Mutating a minibinder against a carbamoyltransferase domain protein

The target was an aspartate/ornithine carbamoyltransferase carbamoyl-P binding domain-containing protein from Burkholderiales.

Target sequence: MCSLARHRAFSADLTAPETAAALVAQACALADPDARTLKPLHGRRLALLSPMSGDEGQRDFNAAAIALGAQVSLVAPGLDESSSAAQIDAVAGLLSHLYDAVECQHLPETLVRHIARSTGIPVFLGLALPGHPTAVLAGQLDGSLPLAVRRGCILQAALLLAVNR

Starting binder sequence: MEEEAVEELFREYPSARGILRRIAREVAEEYGVEVDLAEAAEFLRREKPFFRRISSSGSFDLEELKEIAEEYKRIKQELAEAFLRA

Backbone model:
Amino acid sequence: MCSLARHRAFSADLTAPETAAALVAQACALADPDARTLKPLHGRRLALLSPMSGDEGQRDFNAAAIALGAQVSLVAPGLDESSSAAQIDAVAGLLSHLYDAVECQHLPETLVRHIARSTGIPVFLGLALPGHPTAVLAGQLDGSLPLAVRRGCILQAALLLAVNR
Amino acid sequence: MEEEAVEELFREYPSARGILRRIAREVAEEYGVEVDLAEAAEFLRREKPFFRRISSSGSFDLEELKEIAEEYKRIKQELAEAFLRA
Repeated sequence: MCSLARHRAFSADLTAPETAAALVAQACALADPDARTLKPLHGRRLALLSPMSGDEGQRDFNAAAIALGAQVSLVAPGLDESSSAAQIDAVAGLLSHLYDAVECQHLPETLVRHIARSTGIPVFLGLALPGHPTAVLAGQLDGSLPLAVRRGCILQAALLLAVNR
Repeated sequence: MEEEAVEELFREYPSARGILRRIAREVAEEYGVEVDLAEAAEFLRREKPFFRRISSSGSFDLEELKEIAEEYKRIKQELAEAFLRA
């Protein structure tokens, strides 16, 4: 059993108190105008797995990744609840060779968890979607900032902490 | 000359550096060889079509991603063979 990144596949409990505090601290740092020029994920590749395209979740993820300097590939997953474990493991292997992290949107949670168990890279379950548990953490940032900006900083913080670990 | 070619590859495809390091690490782990990154980058210069394809800002379906991953496996095997013979 590889002891690397398997437990980091997620990020499943980004709202645990210690993790949430780190996210908020990182997001506050990213809200600083001087921090916006750093591009800490320059050269990194992120996959966005979704059966949908052109929706707000995709745009929000892309904006956060681009703000950090990363490149995003939209991948049509070709997987569903009826996919065999071998098919899922094969897709997870492809992703782990080519990308530094994966955002999964609009996919069954059980499928996303299987992918996460089979990769050595971070996998997110709809991080940029409005229902994600970390969305509430935006309330802890400077209230003078627009909510969308605060949400973006939380999103960027999650990406940065997961990819640079 | 070798360093110039390596810099050109990484200038054109910034993510190639990360992919190269990943391939080199996997080759070292799986085949027990030490991979010189400069020599690996020189070997990979002829794989510009691969790096161009994965650096495009488009979308991929699963079949396209599978094709890219098969190219990745081929490149890794050829790199390993080159360093095992050296």

All structures and binding outcomes described here were predicted by computation rather than measured.

1. Ser15→Val, in the binder's second helix, was likely a wash. Serine had rested against target Arg45, and valine kept that contact while also reaching target Gly43. The extra nonpolar surface brought no evident benefit, so the starting binder remained the template, the best design so far and the basis for further mutations.

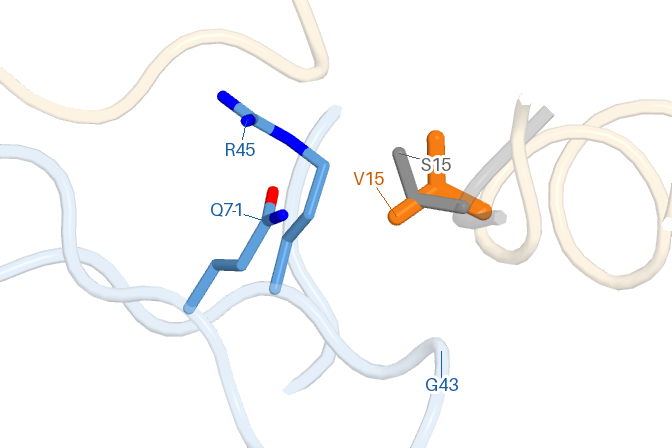
Ser15→Val near target Gly43, Arg45 and Gln71, with the old side chain gray, the new one orange and target residues blue. Each close-up shows one of several predicted models, with close polar atoms joined by dashes; the description keeps to bonds found in a majority of the models.

2. Glu26→His + Ser59→Asn + Phe60→Tyr made for an essentially unchanged binder in the prediction. Position 26 still only grazed target His97, and loop position 59 still lay against target Leu74. Tyr60, like phenylalanine, formed backbone hydrogen bonds with target Leu74 and Ala76. Such bonds need no particular side chain, which may explain the tolerance. The template was kept.

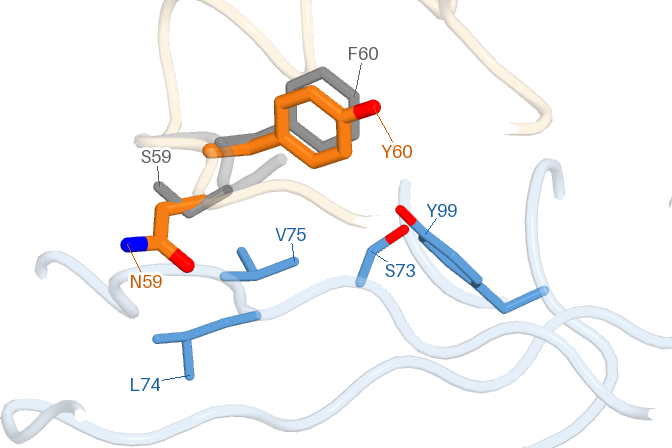
Phe60→Tyr and Ser59→Asn beside target Ser73, Leu74, Val75 and Tyr99.

3. Relative to the template, Arg22→Phe was predicted to disfavor complex formation. From helix 2, arginine had formed a salt bridge with target Asp100 and hydrogen bonds to the backbone of target His97 and Tyr99. A phenyl ring can supply neither, probably the reason this design could not be placed reliably on the target. Arg22 stayed.

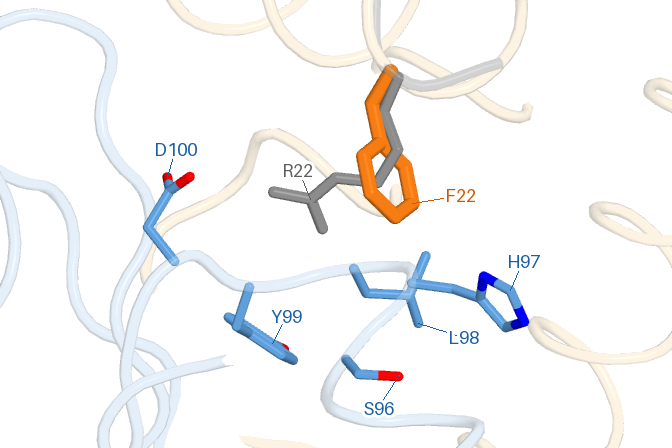
Arg22→Phe laid onto the template's pose, near target His97, Tyr99 and Asp100.

4. Predicted binding after Gly18→Ser + Phe60→Ile + Lys66→Glu improved. Ser18 brushed target Gly43, Arg44 and Asp100, a polar patch suited to a hydroxyl, where glycine had made no steady contact. Ile60 gave up packing against target Ser73 but preserved the backbone bonds, and Glu66 settled more fully against target Leu94. No single mutation could be credited, and all three entered the template.

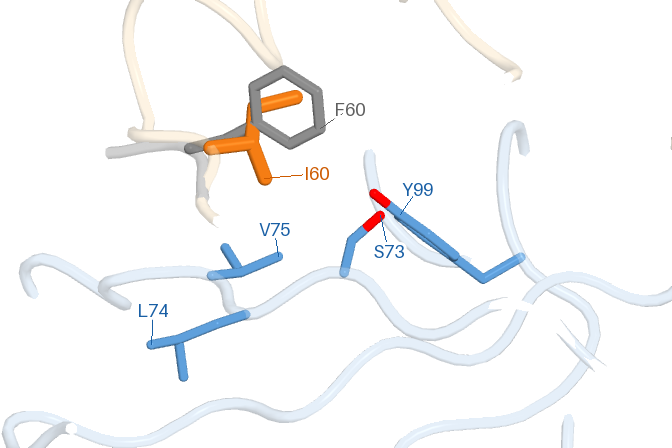
Phe60→Ile beside target Ser73, Leu74, Val75 and Tyr99.

5. The modelled affinity of the Arg22→Tyr + Gly58→Asn + Ser59→Asn + Ile60→Thr design was lower than the template's. The binder loop retained its backbone pairing, and Thr60 added contact with target Val75. Tyr22, however, offered only a hydrogen bond to target Asp100 in place of arginine's salt bridge and bonds to the backbone. That loss plausibly contributed, although binder Leu65 also left target Leu94. The design was dropped.

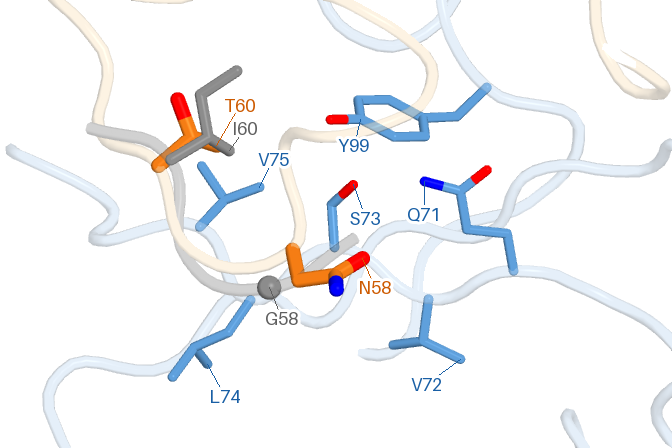
Ile60→Thr and Gly58→Asn along target Gln71 through Val75.

6. Asp61→Ser + Leu62→Ile + Glu66→Lys was likely neutral. Position 61 had no steady partner before or after, and lysine lay against target Leu94 as glutamate had. Ile62 extended its contacts from target Val91 to Val75 and Pro77, but binder Leu65 and Tyr72 lost their packing against target Leu94 and Leu98, respectively. Gains and losses may have cancelled, and the template stood.

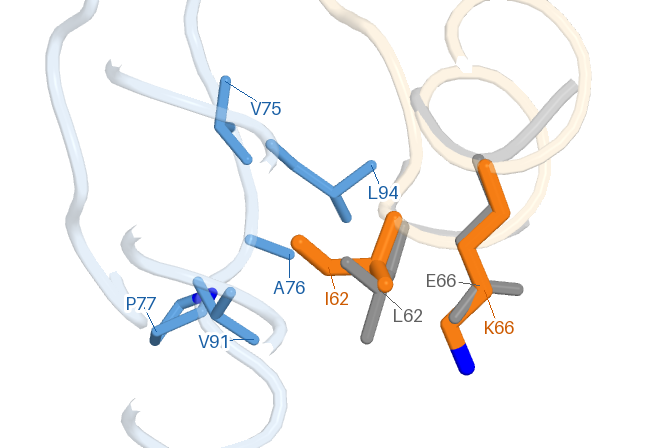
Leu62→Ile and Glu66→Lys near target Val75, Pro77, Val91 and Leu94.

7. Pro14→Ser + Ser59→Arg + Leu65→Phe + Tyr72→Gln made for a far worse predicted binder. No dependable complex emerged. Pro14 and Ser59 had been peripheral, whereas Leu65 had nestled among target Leu94, Leu98 and Tyr99, and Tyr72 had covered target His97 and Leu98. Crowding this largely hydrophobic patch at 65 while removing a ring at 72 was a plausible cause. Nothing was carried forward.

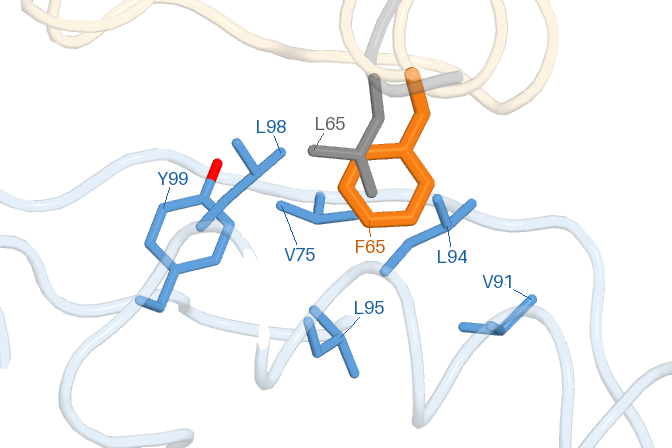
Leu65→Phe among target Val75, Leu94, Leu98 and Tyr99.

8. Ala69→Gly seemed to favor formation of the modelled complex. Alanine, in helix 4, had pressed against target Leu94, while glycine only skimmed target Leu94 and Leu98. Elsewhere, binder Pro14 reached target His42 and the backbone of binder Ile54 bonded to target Gln71, though other contacts lapsed. Removing the methyl group perhaps let the binder reseat itself. Gly69 joined the template.

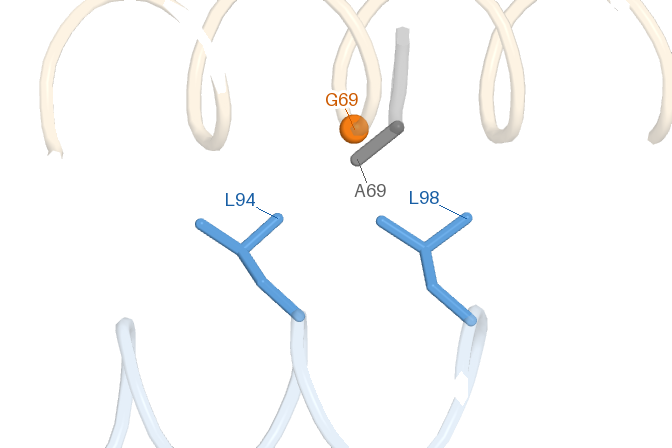
Ala69→Gly opposite target Leu94 and Leu98.

9. Compared with the template, the Ser15→Phe design had a lower expected affinity. The ring lay against target Arg45, as serine had, without finding a new partner. Hydrogen bonds from binder Arg22 to target Tyr99 and from binder Ile54 to target Gln71 disappeared, suggesting that a group much larger than valine disturbed the surrounding fit. Serine was retained.

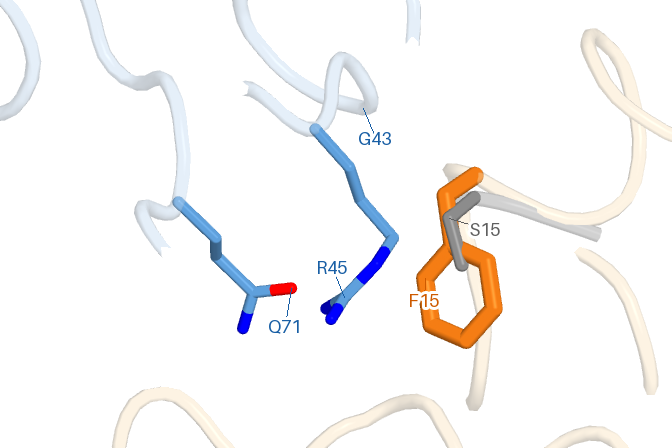
Ser15→Phe near target Gly43, Arg45 and Gln71.

10. Ser57→Gly was likely a wash. This loop position made only glancing contact, with target Gln71 and Ser73 before and Gln71 and Val72 afterward, so its hydroxyl apparently contributed little. Binder Ser59 gained packing against target Leu74 to no clear effect, and the template was unchanged.

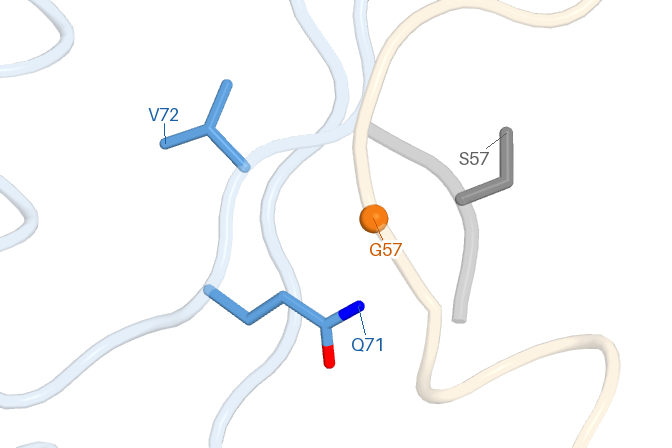
Ser57→Gly beside target Gln71 and Val72.

11. Against the target, Arg22→Lys made for a better predicted binder. Lysine kept the salt bridge to target Asp100 and the hydrogen bonds to the backbone of target Ser96 and Tyr99, losing the one to His97. Binder Ile19 also gained contact with target Leu98. The compact ammonium group may have fitted this polar site more easily than the broad guanidinium. This design became the template.

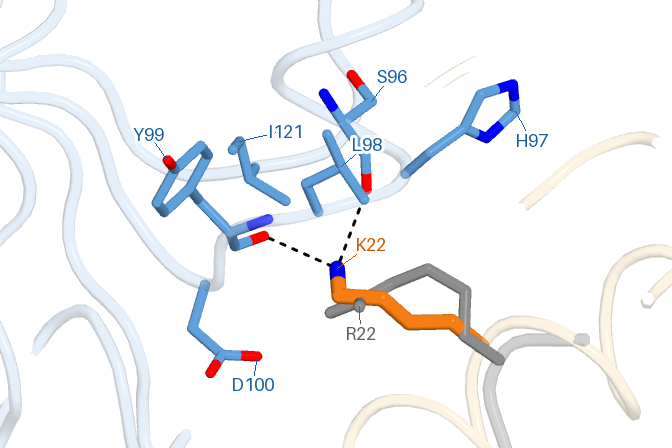
Arg22→Lys near target Ser96, His97, Tyr99 and Asp100.

12. Computed binding after Ser15→Phe + Ile19→Ala + Ser59→Glu deteriorated. Phe15 spread across target Gly43, Arg45, Ala70 and Gln71, and Glu59 stayed against target Leu74, but the short Ala19 lost isoleucine's hydrophobic contact with target Leu98. Since Phe15 had already been unfavorable alone, the decline could not be assigned to the truncation. The design was set aside.

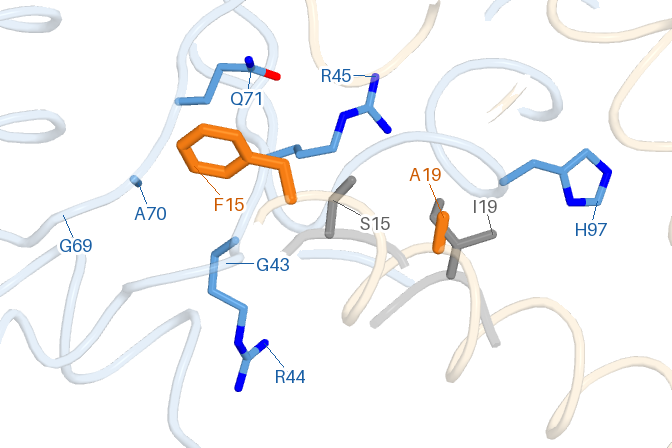
Ser15→Phe and Ile19→Ala near target Gly43, Arg45, Gln71 and His97.

13. Lys22→Leu + Ile54→Val + Leu62→Phe + Glu66→Val was predicted to strongly disfavor complex formation. The binder found no convincing position on the target. Leucine could not replace lysine's polar bonds, echoing Phe22, but altering Ile54 against target Arg45 or Leu62 against target Pro77 might also have hurt. The template was kept.

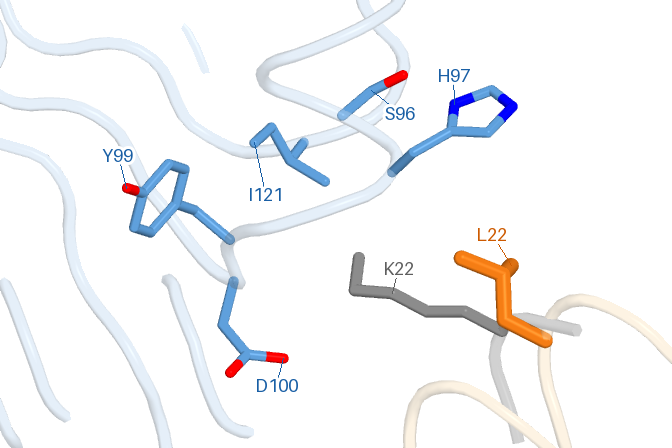
Lys22→Leu near target Ser96, His97, Tyr99 and Asp100.

14. Modelled binding after Lys22→His + Ser57→Arg + Ser59→Glu + Tyr72→Phe improved. His22 lay against target His97 and hydrogen-bonded to target Asp100 and the Tyr99 backbone, without a salt bridge. Arg57 had no steady partner, while Glu59 and Phe72 preserved their predecessors' contacts. Binder Ser15 gained hydrogen bonds to target Arg45 and Gln71, and binder Ser18 met the same arginine, suggesting a better seating of helix 2. All four mutations were adopted.

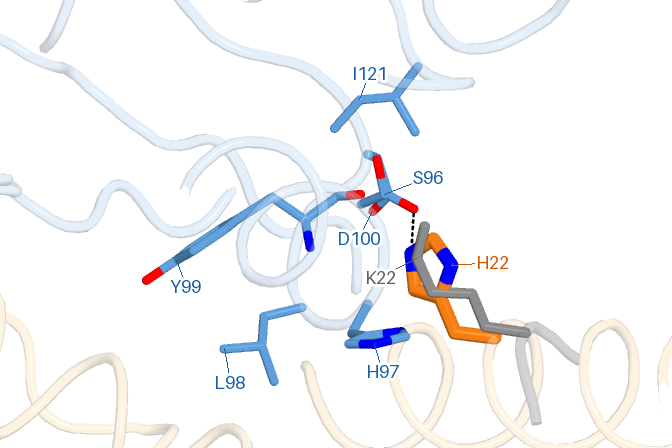
Lys22→His near target His97, Tyr99 and Asp100.

15. The predicted affinity of the Ile54→Gln design was far lower than the template's. This helix 3 residue kept its backbone hydrogen bonds to target Arg45 and Gln71 but no longer packed against Arg45. Binder Ser15 lost its bond to that arginine, and binder Ile19 left target Leu98. The branched hydrocarbon had probably braced the arginine in a way that flexible, polar glutamine could not. Ile54 stayed.

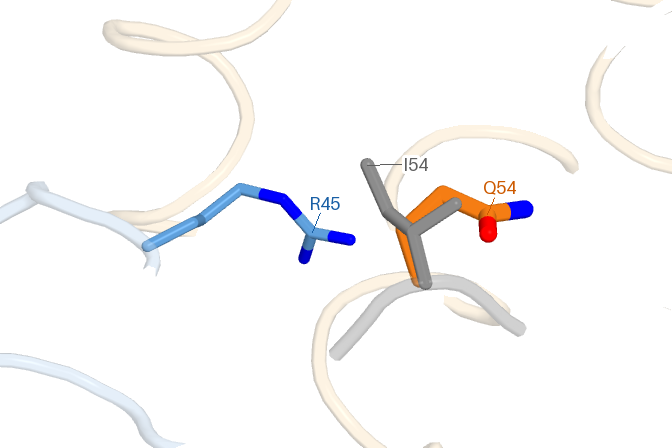
Ile54→Gln beside target Arg45.

16. His22→Lys was likely a setback. Lysine bonded to the backbone of target Ser96 and Tyr99 but this time did not engage target Asp100, and the contacts that binder Ser15 and Ser18 had gained in design 14 vanished. This reversal isolated a contribution from histidine and suggested that fit mattered more than positive charge in this template. His22 was retained.

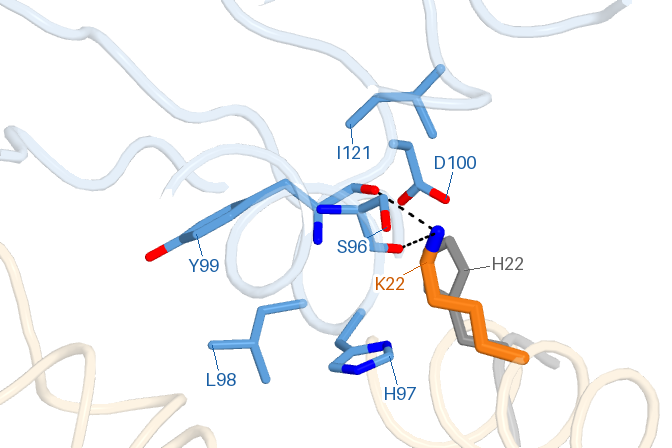
His22→Lys near target Ser96, His97, Tyr99 and Asp100.

17. Ile19→Gln + Arg21→His + Glu26→Gln made for a much worse binder in the prediction. Gln19 still touched target Arg45 but lost target Leu98. His21 removed a like-charge pairing with target Arg44, along with the packing against it, while Gln26 still bonded to target His97, at its backbone. Lost packing along helix 2 may have outweighed any electrostatic relief. The design was discarded.

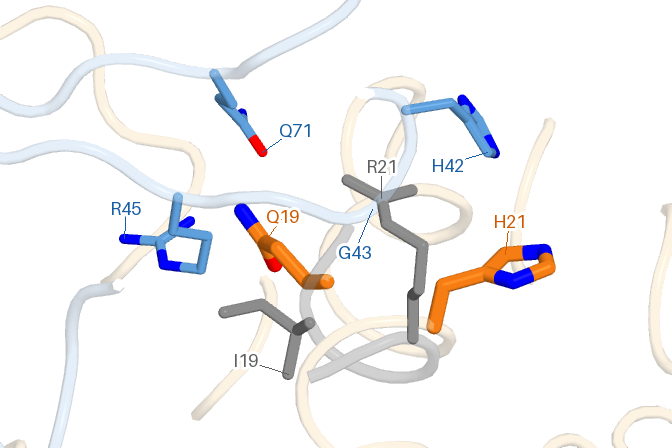
Ile19→Gln and Arg21→His, with the old binder laid onto the new pose, near target His42, Gly43, Arg45 and Gln71.

18. Gly69→Leu + Phe72→Asn + Lys73→Ser was computed to disfavor complex formation severely. No reliable binding arrangement was found. Leucine added bulk near target Leu94 and Leu98, where glycine had outperformed even alanine, and asparagine removed the ring covering target His97 and Leu98. Either seemed a likelier cause than losing Lys73, which had only brushed target His97. The template stood.

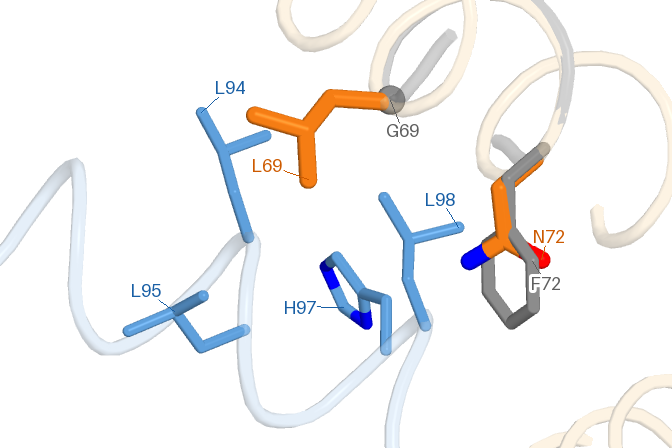
Phe72→Asn and Gly69→Leu laid onto the template's pose, near target Leu94, His97 and Leu98.

Design 14 was the best overall and was predicted to bind far better than the starting binder. It carried Gly18→Ser + Arg22→His + Ser57→Arg + Ser59→Glu + Phe60→Ile + Lys66→Glu + Ala69→Gly + Tyr72→Phe.

Final binder sequence: MEEEAVEELFREYPSARSILRHIAREVAEEYGVEVDLAEAAEFLRREKPFFRRISSRGEIDLEELEEIGEEFKRIKQELAEAFLRA

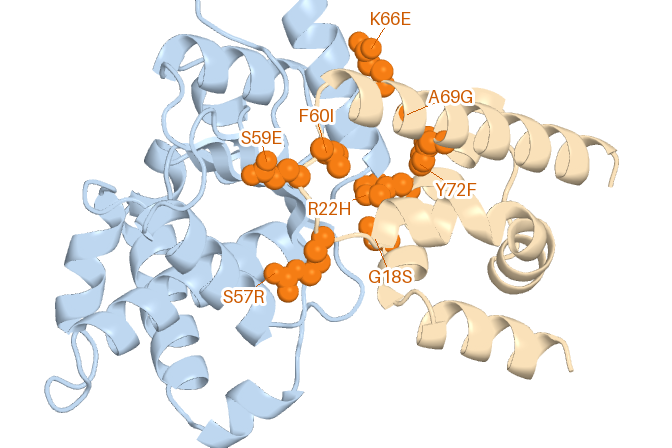
The final complex, with the target pale blue, the binder pale orange and side chains that differ from the start as orange spheres.

The predictions favored a compact hydrogen-bonding residue at binder position 22, with histidine the best tried, reaching both target Asp100 and the neighboring backbone. Around target Arg45 they favored a small residue at binder position 15 and isoleucine at 54. Binder positions 60 and 62 paired with the backbone of target Leu74 and Ala76, and tolerated conservative changes. Over target Leu94, His97 and Leu98, the favored binder surface was nonpolar: Ile19, Leu65, Ile68 and an aromatic ring at 72, with glycine leaving room at 69.

Single mutations argued against phenylalanine at binder position 15 or 22 and against glutamine at 54. Less certainly, because they were tried only in combination, the predictions also discouraged added bulk at 65 or 69 and the loss of hydrophobic surface at 19 or 72.